# A nanobody against the strands of an Alcanivorax aldolase

The target, 2,4-dihydroxyhept-2-ene-1,7-dioic acid aldolase from Alcanivorax (possibly one domain of it): MEHAHGFAATGQASLYLKKLCRHFSHKLETQFDDHNGVIRFPFGTCELSADEQALHLHCQAGSNDLERLREIIDSHLARFTTREPVTLRWH

The starting nanobody: QVQLQESGGGLVQAGGSLRLSCAAAGRTDSIYNMGWFRQAPGKEREFVGTMYWEGGPTYYADSVKGRFIISRDNAKNTVYLQMNSLKPEDTAVYYCAALVRDPASFRFEKYWGQGTQVTVSS

Computed backbone of the complex, before any changes:
């Protein structure tokens, strides 16, 4: 298992957490509230934390799947924003 | 439970430097990141910067990038904020914050210190 950490400074962190989790809850095992979330992909997991000013993601997957997981998250987050684009910085 | 204590605040002239400290106590083995927020009078609390515990990268708000540096003690559980080239606009109460991860529940918890005052005079 490898992991990646995503970060964004945003005043809309809880909104984006909920939008991501709500979107994936239609097909995937997902739990969330205003400040915490987890999305269970077949090939990995994404854990989310939001406060008023920051969004944090912790993704885990096998070596060949971690980049795919990040791309899925980045692409979906980009679709939710017309007022305040959010780009995660990953490490 | 994690307890955070800030120290090192004070009065400094514009252009000066100040170093804040934040000591963490309690269940510190689960710290995910630690960082700094600030609140100026009449304004909302804003993000200053954070340091991730594993791997160690730091992220900063644009308003402080290049002037503020987050570091930690090799003994761990203490983070520092080195503030250089201070401006009157940096005047605020500075809060230490810790994000703690529980791997059994896959949940994060946020803990806050009580704050330390930084005042930058002309």
């Amino acid at each position: 298992m490898e992991h990646a950490h995503g970060f964004a400074a945003t005043g809309q962190a809880s909104l984006y957490l909920k939008k991501l989790c709500r979107h994936f809850s239609h097909k995937l095992e997902t739990q969330f509230d205003d400040h915490n979330g987890v999305i269970r992909f077949p090939f990995g997991t994404c854990e989310l934390s939001a406060d008023e000013q920051a969004l944090h993601l912790h993704c885990q997957a096998g070596s060949n799947d971690l980049e795919r997981l990040r791309e899925i998250i980045d692409s979906h987050l980009a679709r939710f924003t017309t007022r305040e684009p959010v780009t995660l910085r990953w490490h | 439970q994690v307890q955070l204590q800030e120290s090192g605040g004070g009065l400094v002239q514009a252009g000066g430097s100040l170093r804040l400290s934040c000591a963490a106590a309690g269940r510190t083995d689960s710290i995910y990141n630690m960082g700094w927020f600030r609140q100026a009078p009449g304004k909302e609390r804003e993000f200053v910067g954070t340091m991730y515990w594993e791997g160690g990268p730091t992220y900063y708000a644009d308003s402080v990038k290049g002037r503020f540096i987050i570091s930690r003690d090799n003994a761990k559980n203490t983070v520092y904020l080195q503030m250089n080239s201070l401006k009157p606009e940096d005047t605020a109460v500075y809060y230490c914050a810790a994000l703690v991860r529980d791997p059994a529940s896959f949940r994060f918890e946020k803990y806050w210190g009580q704050g330390t005052q930084v005042t930058v005079s002309s």

The site lies mostly on β-strands. It includes the target's rings His5, Phe7, His56, His58 and His91, and charged residues such as Glu47 and Arg89. Both chains are numbered sequentially, without an antibody scheme. None of these binders has been made or assayed, so every structure and outcome is computed rather than measured.

Each mutant is built from, and compared with, the best design so far, called the template. All mutations are in the binder.

## CDR1 and the target histidines

In CDR1, Tyr32 hydrogen-bonds to target His5 and rests against His5 and His58, while binder Asn33 hydrogen-bonds to target His56. What does Y32L+N33H do?

Prediction: The mutant is far less likely to bind, by the model, and has no reliable placement on the target. Leucine lacks tyrosine's ring and hydroxyl, a plausible cause, though the second mutation may contribute.

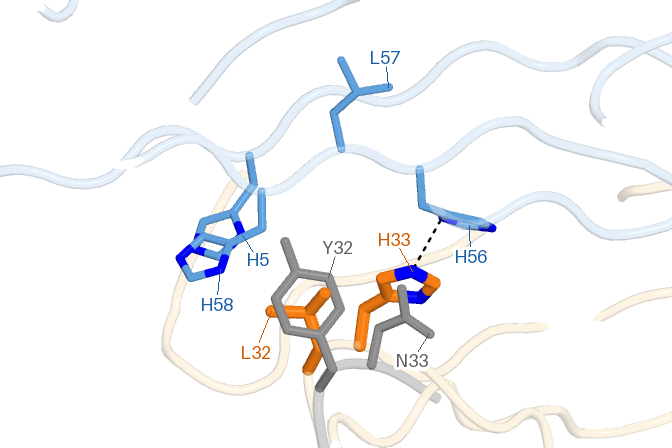
Y32L+N33H, with old side chains gray, new ones orange, and target His5, His56 and His58 blue. Here and below, any dashes link polar atoms that lie close in one sampled model; the text goes by what most predictions agree on, which may be fewer bonds.

What if Y32Q alone replaces the ring that meets target His5 and His58?

Prediction: Predicted affinity decreases sharply, and no convincing complex emerges. Glutamine can still form hydrogen bonds, which suggests that the histidines need tyrosine's flat surface or its reach. The starting design remains the template.

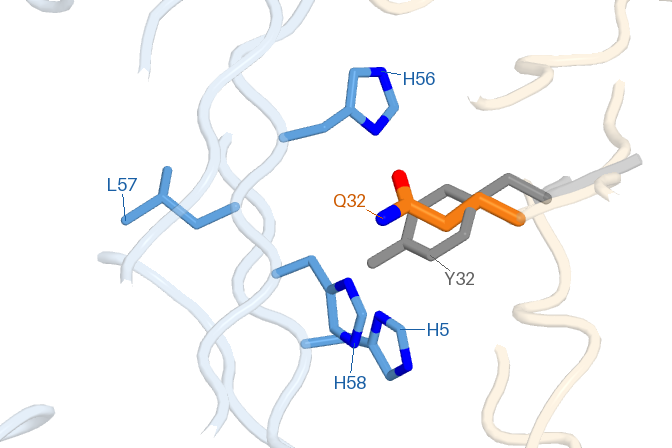
Y32Q beside target His5, His56 and His58.

## CDR3 near target Glu47, CDR2 near target Phe7

Phe106 in CDR3 lies against target Arg40 and Glu47. How does F106L fare?

Prediction: The modelled interface improves, and this mutant becomes the template. Leu106 keeps the contact with target Glu47 and trades Arg40 for Val38, although binder Tyr52 loses its packing against target His5 and Phe7. A branched aliphatic side chain probably fits the valine better than a ring does.

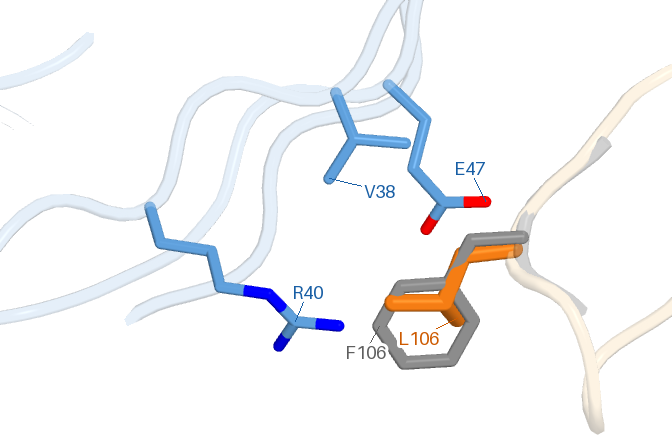
F106L with target Val38, Arg40 and Glu47.

Binder Leu99 touches target Ser49 and His56, and binder Leu106 touches target Val38 and Glu47. What follows from L99N+L106E?

Prediction: The pair is strongly disfavored by the calculation, which finds no dependable binding mode. Two nonpolar side chains turn polar, and Glu106 may repel target Glu47, but the effects cannot be separated.

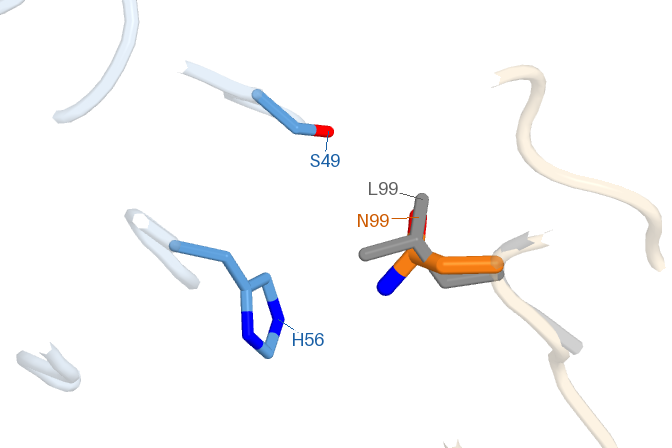
L99N, overlaid on the template's pose, with target Ser49 and His56.

Tyr59 in CDR2 contacts target Phe7, Arg89 and His91, and hydrogen-bonds to that histidine. What is the effect of Y59W?

Prediction: It is expected to reduce affinity. Trp59 still meets Phe7 and Arg89 but loses His91, while binder Tyr52 regains target His5 and gives up its hydrogen bond to His56. The larger indole apparently cannot reproduce tyrosine's fit against His91.

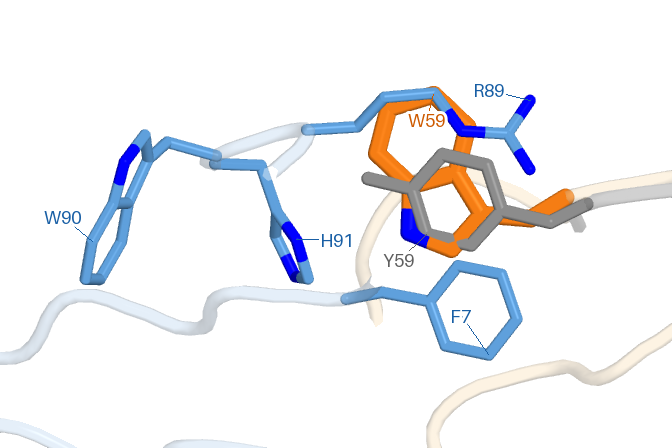
Y59W among target Phe7, Arg89 and His91.

Binder Arg101 forms a salt bridge with target Glu47 and both touches and hydrogen-bonds to His58. Binder Tyr32 meets target His5 and His58. What happens with Y32S+R101K?

Prediction: The modelled interface deteriorates severely, leaving no trustworthy pose. Given Y32Q, losing the tyrosine could be enough, so this says little about whether lysine can replace arginine.

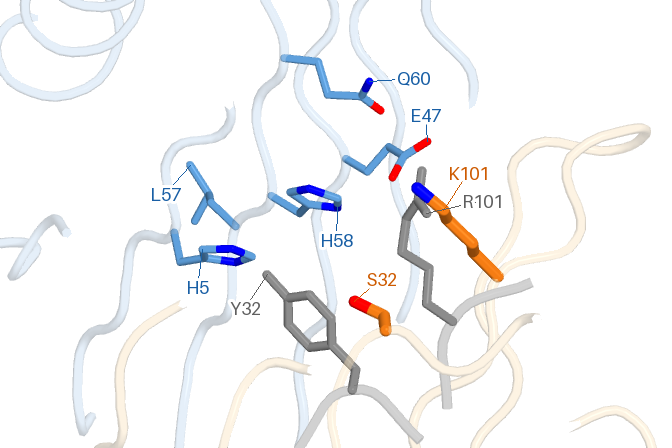
Y32S+R101K near target His5, Glu47 and His58.

## CDR3 along target Asn36 and Ser49

Binder Phe108 lies across target Glu47, Leu48 and Ser49, and its backbone hydrogen-bonds to target Asn36. How does the model treat F108P?

Prediction: Binding becomes much less likely, by the model, with no settled orientation. Proline removes the aromatic ring and the backbone NH while constraining the loop, and any of these could matter.

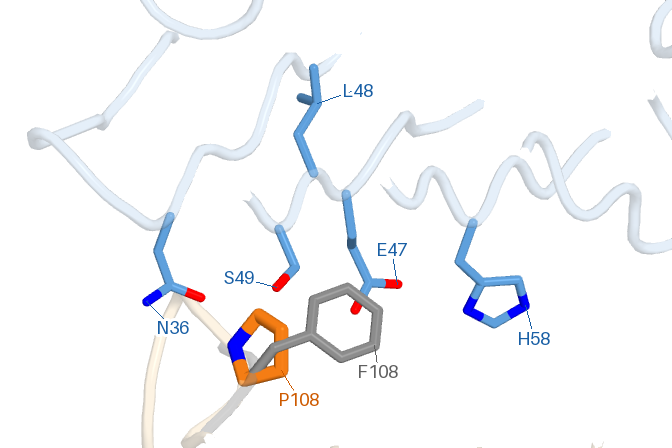
F108P, overlaid on the template's pose, with target Asn36, Glu47, Leu48 and Ser49.

N33D+F108L changes both the binder's amide that bonds to target His56 and its ring over target Glu47 to Ser49. What results?

Prediction: A large decrease in predicted affinity, without a credible complex. Leucine may cover the strand poorly, or the new negative charge may be unwelcome; neither mutation is tried alone.

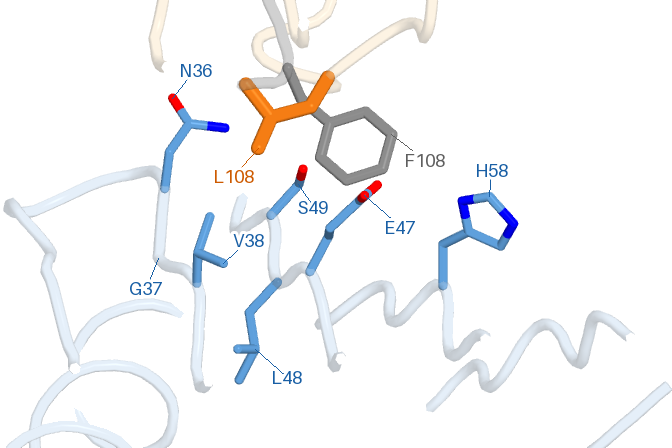
F108L with target Asn36, Glu47, Leu48 and Ser49.

Binder Leu106 sits against target Val38 and Glu47. What does L106P bring?

Prediction: The calculation strongly disfavors it and cannot place the binder with confidence. Proline is also nonpolar, so its shorter reach or its restriction of the CDR3 backbone is the likely cause.

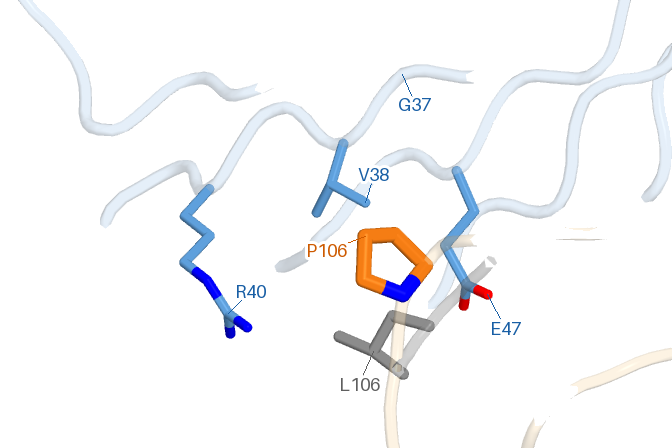
L106P, overlaid on the template's pose, near target Val38, Arg40 and Glu47.

## The aromatic positions of CDR2 and CDR3

Binder Tyr59 touches the target's positively charged Arg89, as well as Phe7 and His91. How does Y59D compare with the template?

Prediction: Predicted affinity decreases. Asp59 forms a salt bridge with Arg89 and keeps the Phe7 and His91 contacts, including the hydrogen bond. In the binder's framework, however, Phe37 and Arg45 lose target Gln53, and Phe47 loses target Ala9. The short side chain may shift the binder at a cost the charge pair does not repay.

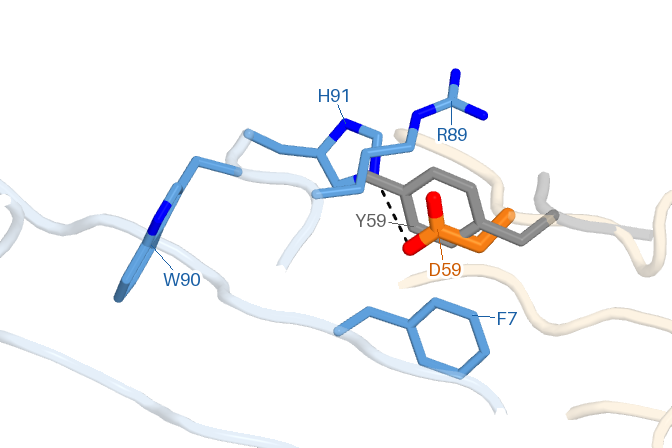
Y59D beside target Phe7, Arg89 and His91.

Binder Leu99 meets target Ser49 and His56, while binder Phe108 covers target Glu47 to Ser49. What comes of L99F+F108N?

Prediction: This mutant is expected to reduce affinity greatly, and its pose is unresolved. Crowding at 99 is possible, and the result also fits a need for an aromatic ring at 108.

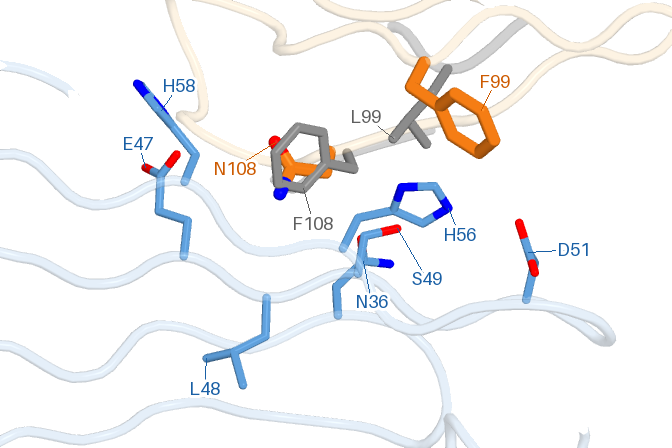
L99F+F108N with target Asn36, Glu47, Ser49 and His56.

Asp29 in CDR1 has no lasting contact with the target, whereas binder Leu106 touches target Val38 and Glu47. What about D29E+L106F?

Prediction: The modelled interface deteriorates. Phe106 touches only Glu47, and binder Arg45 loses its backbone hydrogen bond to target Gln53, though binder Tyr52 recovers target His5 and Phe7. This agrees with the earlier preference for leucine, without excluding an effect of D29E.

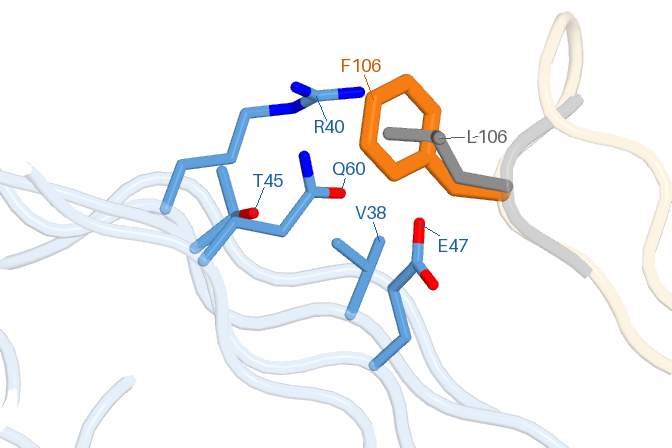
L106F near target Val38, Arg40 and Glu47.

Binder Phe108 spans target Glu47 to Ser49 and bonds through its backbone to target Asn36. What does F108W change?

Prediction: The mutant is less likely to bind, by the model. Trp108 retains those contacts and adds packing against target Asn36 and His58. Elsewhere, binder Tyr32 loses target His58, binder Phe37 loses target Asp51, and binder Tyr52 loses its bond to target His56. The bulkier ring seems to gain contacts at other residues' expense. The template still carries only F106L.

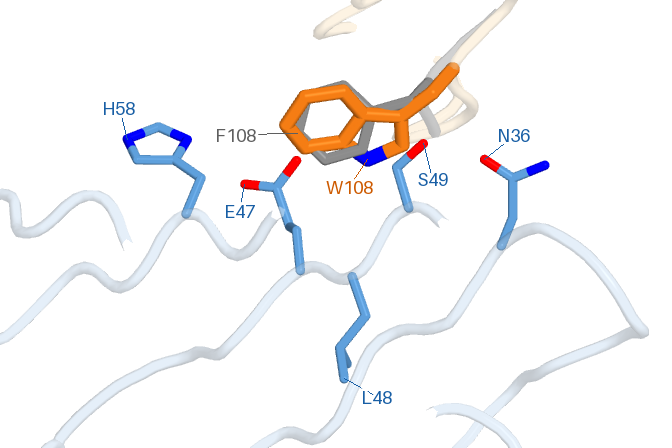
F108W among target Asn36, Glu47, Ser49 and His58.

## Around target His56, His91 and Glu47

Binder Asn33 hydrogen-bonds to target His56, and Pro57 in CDR2 rests on target His91. How does N33T+P57V fare?

Prediction: The pair is favored by the calculation, and both mutations join the template. Thr33 only grazes His56, Val57 keeps His91, and binder Tyr52 gains contact with target His5 and a hydrogen bond to the backbone of target Gly6. CDR2 may settle more comfortably, but neither mutation can be credited alone.

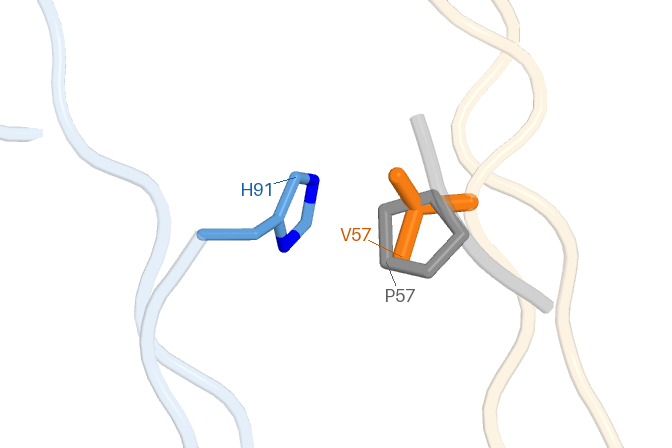
P57V against target His91.

Binder Thr33 makes marginal contact with target His56, and binder Leu106 lies on target Val38 and Glu47. What is expected of T33S+L106F?

Prediction: Predicted affinity decreases steeply, and no well-defined complex remains. Phenylalanine is already the poorer choice at 106. The larger loss here hints that threonine's methyl group also matters, although its target contacts do not explain why.

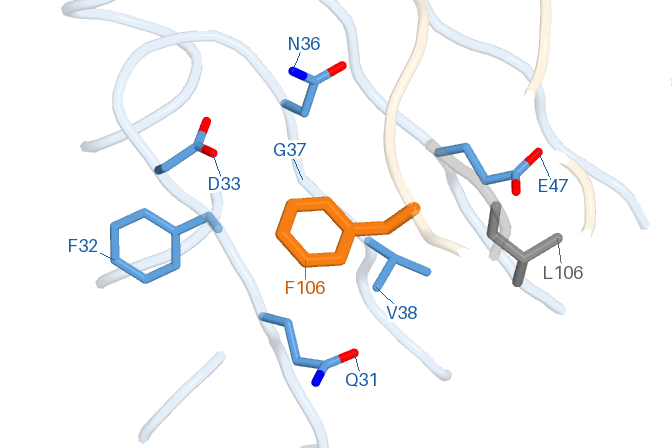
L106F with target Asn36, Val38 and Glu47.

Ser105 in CDR3 makes no consistent target contact, while binder Phe108 covers target Glu47 to Ser49 and bonds to Asn36. What does S105L+F108Y do?

Prediction: It is expected to enhance affinity, and both mutations are kept. Tyr108 preserves the backbone bond to Asn36, lies against Glu47 and Ser49, and adds hydrogen bonds to target Glu47 and His58. Binder Arg101 loses its own bond to His58, and binder Leu99 loses target Ser49. Leu105 has no stable target contact, so the new hydroxyl is a plausible explanation, though no mutant isolates it.

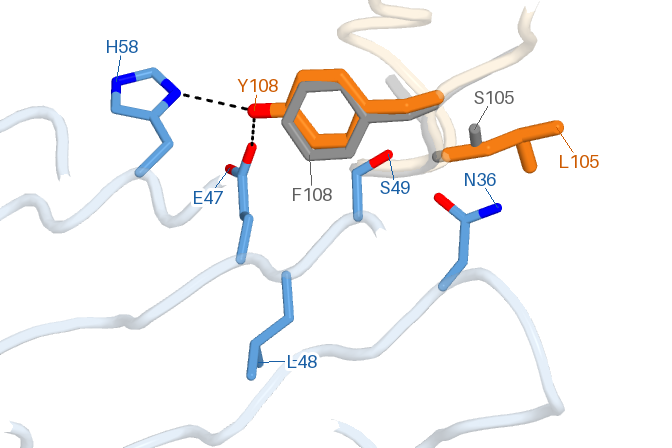
S105L+F108Y with target Asn36, Glu47, Ser49 and His58.

## The whole interface

The best design carries N33T+P57V+S105L+F106L+F108Y, and its predicted affinity is far higher than that of the starting nanobody.

Its sequence: QVQLQESGGGLVQAGGSLRLSCAAAGRTDSIYTMGWFRQAPGKEREFVGTMYWEGGVTYYADSVKGRFIISRDNAKNTVYLQMNSLKPEDTAVYYCAALVRDPALLRYEKYWGQGTQVTVSS

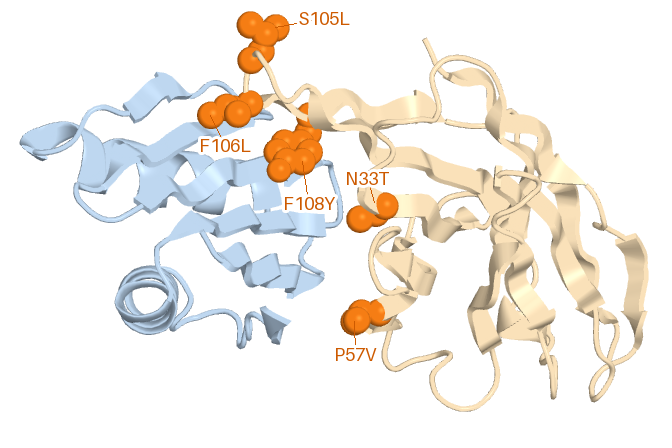
The final complex, with the target pale blue, the binder pale orange, and side chains that differ from the start as orange spheres.

The predictions favor tyrosines set against this target's histidines: binder Tyr32 at target His5 and His58, binder Tyr59 at target His91, and binder Tyr108 at target His58 and Glu47. They also favor leucine at binder position 106, beside target Val38. Binder Thr33 and Val57 are supported only as a pair, as are Leu105 and Tyr108.

In the model, binder Phe47, Thr50 and Tyr52 cover target Phe7, and binder Leu99 meets target His56. Binder Arg101, Arg107 and Lys110 pair with target Glu47, Asp33 and Asp51, respectively. None of these binder residues is mutated alone, so their importance is inferred from contacts.

The calculations argue against removing the ring at binder position 32, proline at 106 or 108, tryptophan at 59 or 108, and aspartate at 59. They favor side chains that fit the surrounding interface, since an added salt bridge or a larger ring can come with losses elsewhere.